# Substitutions at an antibody Fv interface with a bacterial toxin 50 domain

The surface covered by the antibody Fv combines an aromatic-rich N-terminal segment with several strands and their adjoining loops. It belongs to a bacterial toxin 50 domain-containing protein from Pseudomonadota.

Target sequence: MPFYCIFITVSLDSLKGYVGTGQQVGKTEIGLPGSKERVNFNKNIGIYIDPVTGNQTPTTMGIIHYSKNGYHVVPAKPKE

Starting Fv: VH: QITLKESGPTLVKPTQTLTLTCTVSGFSVTYFNVHWIRQPPGKALEWLGVIAPDDEKNYNAAFMSRLTITKDNSKNQVVLTMNNMDPVDTATYYCARDNPYTESFIYWGQGTLVTVSS VL: DIQMTQSPSSLSASVGDRVTITCKASQDIYANLAWYQQKPGKAPKLLIYDASDRYTGVPDRFSGSGYGTDFTFTISSLQPEDIATYFCQQHYNGRWTFGQGTKLEIK

Co-folded model of the target and the binder:
């Protein structure tokens, strides 16, 4: 259940052209269920909330989480 | 600094209702999930449930008939209510925060002992 | 609910030994598995997430592997401070389920 998807502020359809284009996160190969990839969507997609500091920052970055039936997107730390 | 602290310790009689409050600091309950997890003495951890930033909830099926998790965003508090307590519910109760990237429990409260006895 | 079956329930080993603990899920959980260490009187501490990724600050001797239903946690060379109970935990499908734990003692 993707509880944190509420911080994405754009439609998921607008992001689907970027799926599979990012950098692998972790050891599971991109596209397999349970895999993750880091993607720059090149537009503001929502609010990153730093899990340590709580600071809120607009971001173009997201982590795509793959599941059996598709994927969901969580905002990620902005590009420096 | 991120901290979570459970109220208590608590003594409850059988059939009574348990209420525990988790007070958190260093993050907002409007941005992160908070979970309740318990551990009977010498036994396994049992996940009880979660409350999300938008108040969406999931409960362990074994407990869902008598378990309610709520929160007070202005006080940064999460409240566990469990009805009809029984001696087998004696345990240390933890609140914990996950992380949206690891989906695992990194920050835990110190735990609070709940004893259910006549 | 997804059940996690952990083996063995207890284990005794010598300093320097390789220790292996397994978890089996009742259904496919893909890579959605974590391993925790819990010392007496303390809350659990995350060691491994996503089946094989070591959390920050966790020593290299701790590792995890597996995908699907069968998962392995390994301590490559047991140290005295590794006396603890170890738990696996799945987080697939918006629910979290722990294994029953493995109590690790040093001979």
């Amino acid at each position: 259940m993707p509880f944190y998807c509420i911080f994405i502020t754009v439609s998921l359809d607008s992001l689907k052209g970027y799926v599979g284009t990012g950098q692998q996160v972790g050891k599971t190969e991109i596209g397999l269920p349970g895999s993750k990839e880091r993607v720059n969507f090149n537009k503001n997609i929502g609010i990153y909330i730093d899990p340590v500091t709580g600071n809120q920052t607009p971001t173009t970055m997201g982590i795509i989480h793959y599941s059996k039936n598709g994927y969901h997107v969580v905002p990620a730390k902005p590009k420096e | 600094q991120i901290t979570l602290k459970e109220s208590g310790p608590t003594l409850v009689k059988p059939t009574q209702t348990l209420t525990l409050t988790c007070t958190v600091s260093g993050f907002s309950v409007t941005y992160f999930n908070v979970h309740w997890i318990r551990q009977p003495p010498g036994k396994a951890l049992e996940w009880l449930g979660v409350i999300a930033p938008d108040d969406e909830k999931n409960y362990n099926a074994a407990f869902m008939s008598r378990l309610t998790i709520t929160k007070d965003n202005s006080k940064n508090q999460v409240v566990l209510t469990m009805n009809n307590m029984d001696p087998v519910d004696t345990a240390t109760y933890y609140c914990a925060r996950d992380n949206p990237y690891t989906e695992s429990f990194i920050y835990w409260g110190q735990g609070t002992l709940v004893t259910v006895s006549s | 609910d997804i059940q996690m079956t952990q083996s063995p329930s207890s284990l005794s080993a010598s300093v320097g030994d390789r220790v292996t603990i397994t978890c089996k899920a009742s259904q496919d959980i893909y890579a959605n598995l974590a391993w925790y260490q819990q010392k007496p009187g303390k809350a659990p501490k995350l060691l491994i997430y996503d089946a094989s990724d070591r959390y920050t600050g966790v020593p290299d001797r701790f590792s995890g592997s597996g995908y699907g239903t069968d998962f392995t946690f390994t301590i490559s060379s047991l140290q005295p401070e590794d006396i603890a109970t170890y738990f696996c935990q799945q987080h697939y499908n918006g629910r979290w389920t722990f294994g029953q734990g493995t109590k690790l003692e040093i001979k």

All structures and binding effects described here are computed, not measured. Numbering is sequential along each chain and follows no antibody scheme. Binder residues carry the prefix VH or VL, and unprefixed residues belong to the target. Each variant is built on and compared with the reference, the best design so far, which is initially the starting Fv.

## VH CDR-H3 and the target strands

VH Tyr101Lys replaces a tyrosine that rests against Tyr48, Pro51, Ile63 and Val74 and hydrogen-bonds to the Pro75 backbone. In this variant, predicted binding is weaker than in the reference. Lysine keeps only the position's main-chain hydrogen bond to Lys36, suggesting that a flexible, charged side chain cannot replace the ring on this largely nonpolar surface.

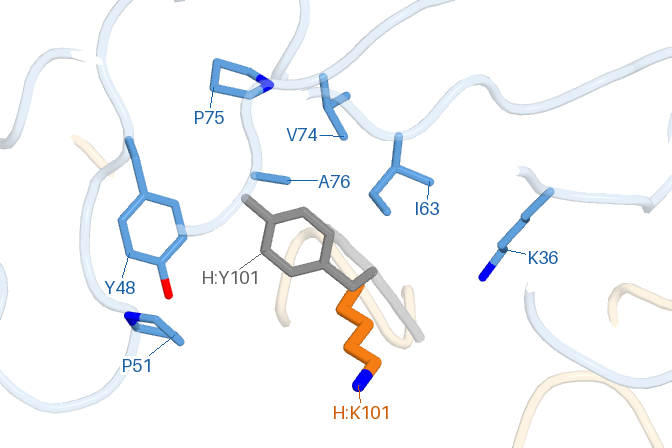
VH Tyr101Lys is shown with Tyr48, Pro51, Ile63 and Val74, with the old side chain gray, the new one orange and target residues blue. Throughout, dashed lines are the polar contacts of just the one model drawn; only those that persist from model to model count as bonds in the text.

VH Tyr101Arg exchanges the same ring for a side chain ending in a flat guanidinium group. With arginine in place, the binder is predicted to underperform the reference. Again only the main-chain bond to Lys36 survives, so planarity alone seems insufficient.

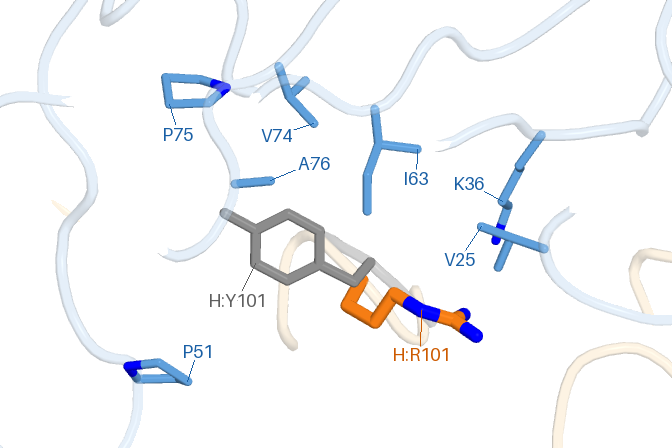
VH Tyr101Arg is shown with Lys36, Pro51, Ile63 and Val74.

VH Tyr107Gln alters a CDR-H3 residue that only grazes Pro51 and Val52. In brief, the predicted result is far worse. The variant has no reliable binding pose. The original contacts are too slight to explain this, although the tyrosine may support the shape of its loop.

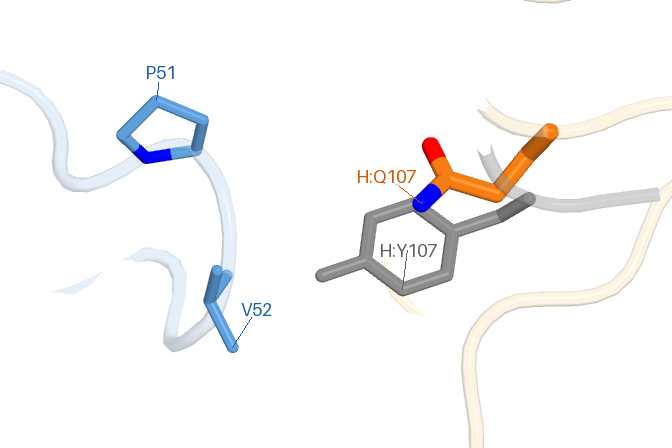
VH Tyr107Gln is shown beside Pro51 and Val52.

## VH CDR-H1 and CDR-H2 around the target helix

VH Phe32Arg replaces a CDR-H1 ring lying against Ile49 and Pro51. When this substitution is modeled, the complex is strongly destabilized. No dependable pose emerges, plausibly because a charge is costly to bury against these nonpolar residues.

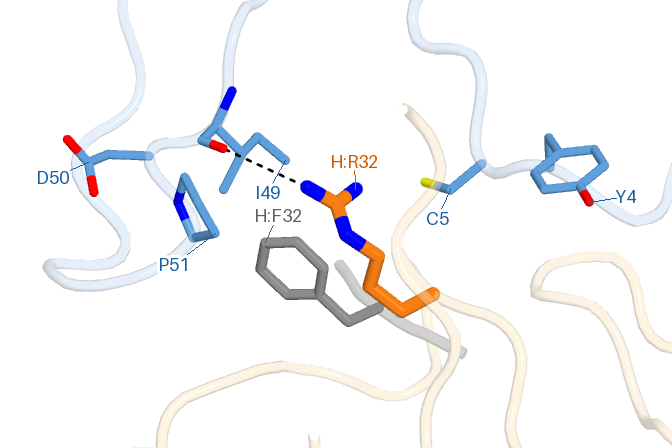
VH Phe32Arg is shown with Tyr4, Ile49 and Pro51.

VH Asp54Trp enlarges a CDR-H2 residue that contacts Ile6. Under this substitution, predicted affinity falls sharply. The Fv cannot be placed with confidence. Although isoleucine is a hydrophobic neighbor, the indole may be too large, or the loop may need aspartate to hold its turn.

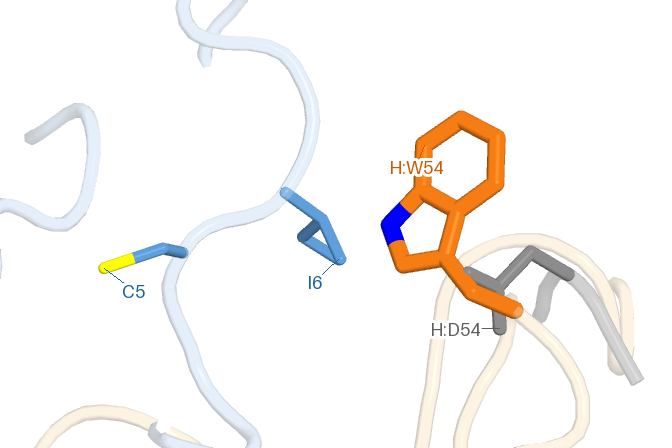
VH Asp54Trp is shown beside Cys5 and Ile6.

VH Tyr31Arg changes a CDR-H1 residue that touches Phe7, Ile49 and Gln56 and hydrogen-bonds to the last of these. In this variant, predicted binding is about as strong as in the reference, which remains the starting Fv. Arginine retains the hydrogen bond and the contacts with Phe7 and Ile49, while VH Asn99 gains contact with Pro51. The aliphatic stem of arginine probably stands in for part of the ring.

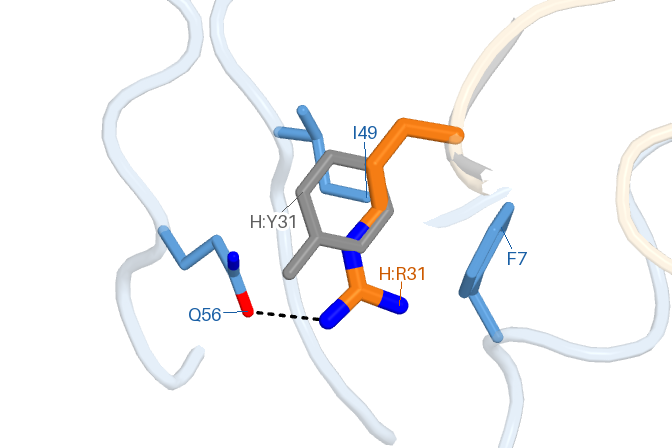
VH Tyr31Arg is shown with Phe7, Ile49 and Gln56.

VH Tyr31Leu replaces the same tyrosine with a side chain that cannot hydrogen-bond to Gln56. With leucine in place, the binder is predicted to outbind the reference, and the substitution is carried forward. Leucine still contacts Phe7, Ile49 and Gln56. A compact hydrophobic fit appears to matter more here than the hydrogen bond that both tyrosine and arginine provide.

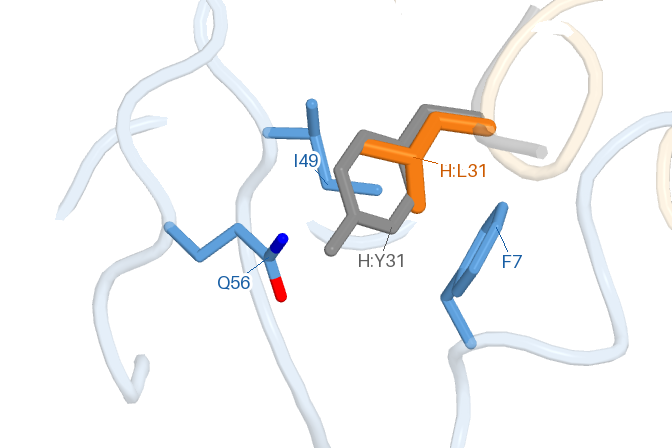
VH Tyr31Leu is shown with Phe7, Ile49 and Gln56.

VH Pro53Phe replaces a CDR-H2 proline that sits against Phe7. The computed outcome, in short, is much worse. Phenylalanine reaches Phe3, Tyr4 and Ile6 as well as Phe7, but VH Asp54 loses Ile6 and VL Ser52 loses a backbone hydrogen bond to Lys27. The added bulk, or the loss of proline's rigidity, may shift the loop at a cost that the extra contacts do not repay.

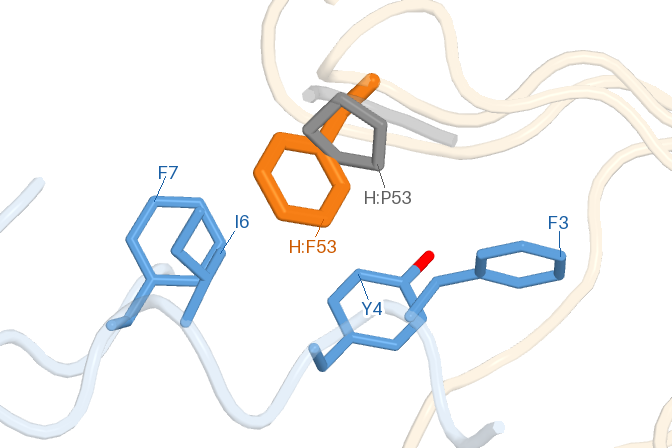
VH Pro53Phe is shown with Phe3, Tyr4, Ile6 and Phe7.

## VL CDR-L3 and the target N-terminus

VL Gly94Tyr adds a ring where glycine makes only glancing contact with Phe3. When it is modeled, the stability of the complex is essentially unaffected, and the reference keeps glycine. Tyrosine lies against Pro2 and Phe3 and hydrogen-bonds to His72. Meanwhile, VH Phe32 loses a contact with Tyr4 and VL Ser52 loses its backbone bond to Lys27, so gains and losses may cancel.

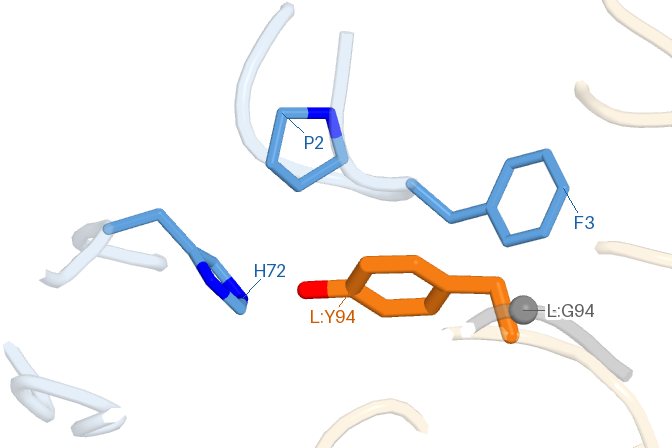
VL Gly94Tyr is shown with Pro2, Phe3 and His72.

## VH residues facing Tyr4, Lys36 and Pro51

VH Glu103Leu removes a CDR-H3 carboxylate that forms a salt bridge with Lys36 in the reference. Under this substitution, predicted affinity drops steeply. Leucine merely brushes Tyr4, suggesting that the charge pair is important and that little packing is gained in exchange.

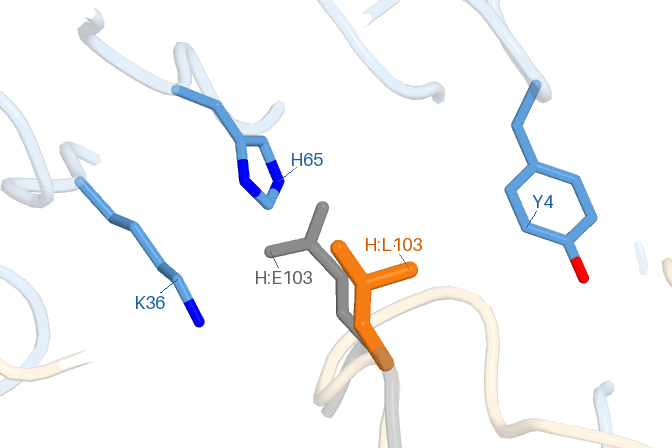
VH Glu103Leu is shown with Tyr4, Lys36 and His65.

VH Phe32Val shrinks the side chain that contacts Tyr4, Ile49 and Pro51 in the current reference. In this variant, binding is predicted to be far weaker. As with arginine, no reliable pose is found. Hydrophobic character alone therefore seems inadequate, and the position probably needs the reach and shape of the ring.

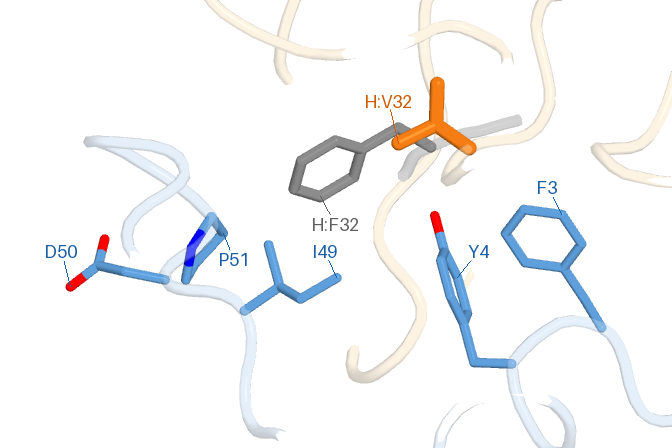
VH Phe32Val is shown with Tyr4, Ile49 and Pro51.

VH Tyr101Ile puts a branched aliphatic residue where tyrosine meets Tyr48, Pro51, Ile63 and Val74. With isoleucine in place, the binder is expected to fall short of the reference. The main-chain bond to Lys36 persists, but the packing and the Pro75 hydrogen bond disappear. Because lysine and arginine behave alike, the likely common cause is loss of the tyrosine side chain rather than added charge.

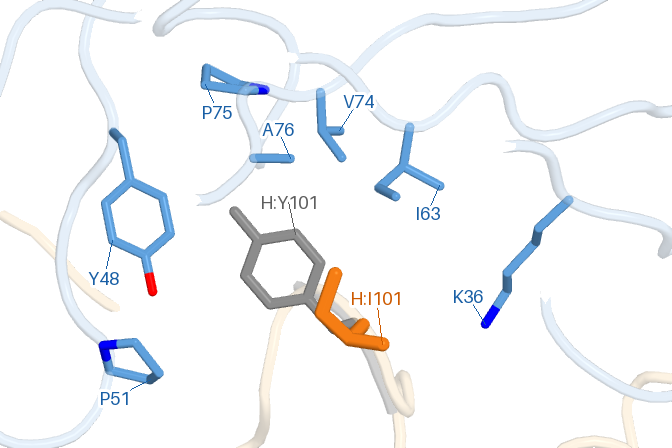
VH Tyr101Ile is shown with Tyr48, Ile63, Val74 and Pro75.

VH Asp98Met replaces a CDR-H3 aspartate that both touches and hydrogen-bonds to Tyr4. Put simply, the prediction is far worse. The complex has no well-defined pose, possibly because the longer, less polar methionine is a poor hydrogen-bond partner for Tyr4.

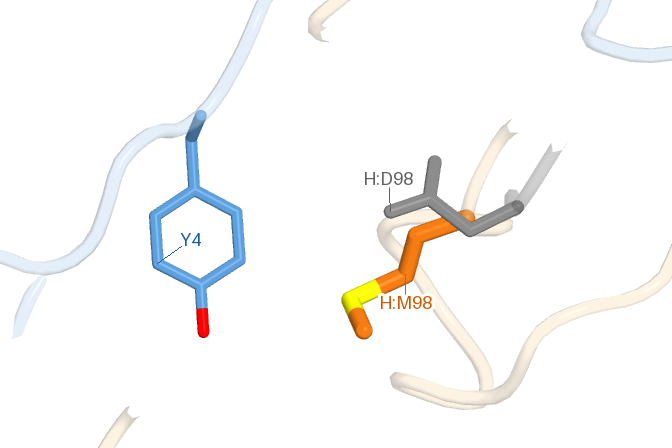
VH Asp98Met is shown beside Tyr4.

## VL CDR-L1 and CDR-L3

VL Asn32Phe changes a CDR-L1 residue in marginal contact with Gly34. When it is modeled, the complex is stabilized, and this variant becomes the reference. The ring covers Pro33 and Gly34, where the absence of a glycine side chain probably allows a close approach. This packing appears to outweigh the loss of the VH Phe32 contact with Tyr4 and the VL Ser52 backbone bond to Lys27.

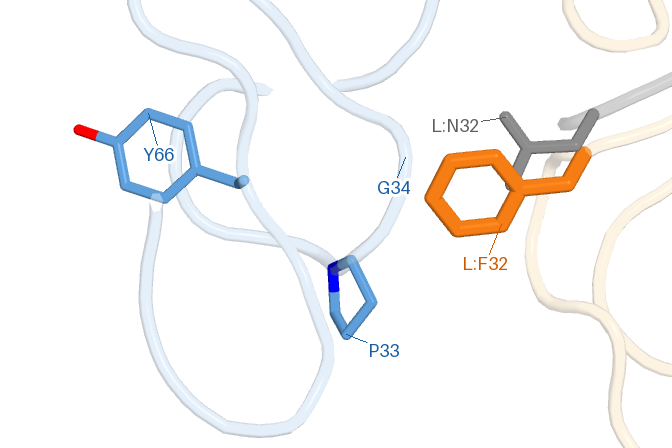
VL Asn32Phe is shown with Pro33, Gly34 and Tyr66.

VL Gly94Tyr is now made alongside VL Phe32, in a reference where the glycine has no persistent target contact. Under this substitution, predicted affinity rises, and the tyrosine is carried forward. It lies against Met1, Pro2 and Phe3, without the earlier His72 bond. The contacts it previously displaced are already absent from this reference, which may explain why the same substitution now yields a net gain.

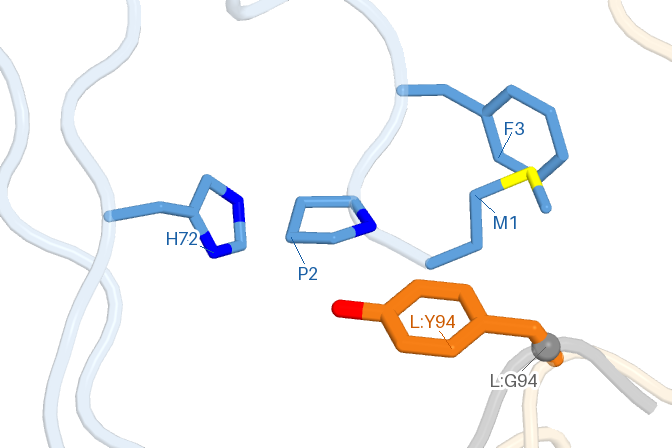
VL Gly94Tyr is shown with Met1, Pro2, Phe3 and His72.

## VH CDR-H1 beside Phe7 and Ile49

VH Leu31Tyr restores the starting residue where leucine contacts Phe7, Ile49 and Gln56. In this variant, predicted binding is weaker than in the reference, so leucine stays. Tyrosine touches the same residues and regains the Gln56 hydrogen bond. The preference for leucine thus holds in both backgrounds, perhaps because that bond does not repay the cost of removing water from the polar groups.

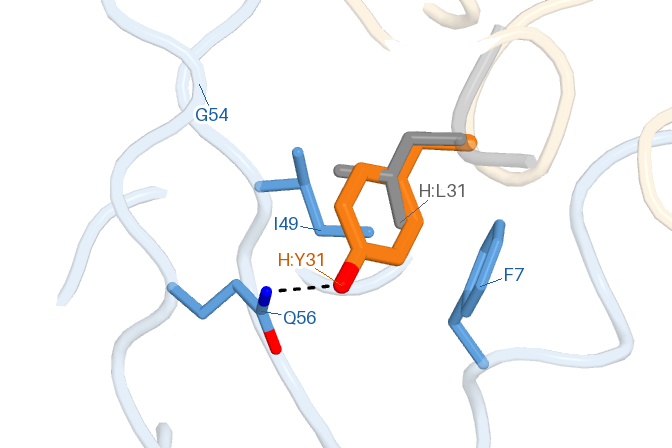
VH Leu31Tyr is shown with Phe7, Ile49 and Gln56.

## The complete interface

The best design combines VH Tyr31Leu, VL Asn32Phe and VL Gly94Tyr. It is predicted to bind far better than the starting Fv, and its interface is modeled with confidence.

Final Fv: VH: QITLKESGPTLVKPTQTLTLTCTVSGFSVTLFNVHWIRQPPGKALEWLGVIAPDDEKNYNAAFMSRLTITKDNSKNQVVLTMNNMDPVDTATYYCARDNPYTESFIYWGQGTLVTVSS VL: DIQMTQSPSSLSASVGDRVTITCKASQDIYAFLAWYQQKPGKAPKLLIYDASDRYTGVPDRFSGSGYGTDFTFTISSLQPEDIATYFCQQHYNYRWTFGQGTKLEIK

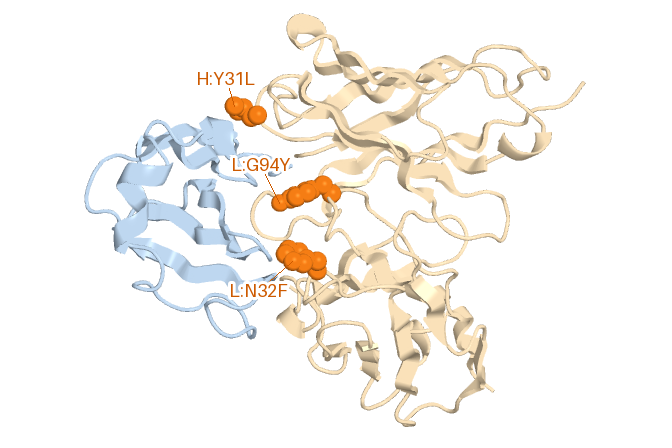
The final complex is shown with the target pale blue, the binder pale orange and side chains that differ from the start as orange spheres.

The predictions favor an interface carried by aromatic rings at VH Phe32 and VH Tyr101 around Pro51, together with acidic side chains at VH Asp98 for Tyr4 and VH Glu103 near Lys36. They also favor keeping VH Tyr107 despite its slight contact. Modeled gains come from compact, hydrophobic VH Leu31 against Phe7 and Ile49, aromatic VL Phe32 over Pro33 and Gly34, and, with that ring present, VL Tyr94 against the target N-terminus. The predictions disfavor bulky aromatics at VH positions 53 and 54, basic or smaller aliphatic residues at VH positions 32 and 101, and nonpolar replacements for the CDR-H3 carboxylates.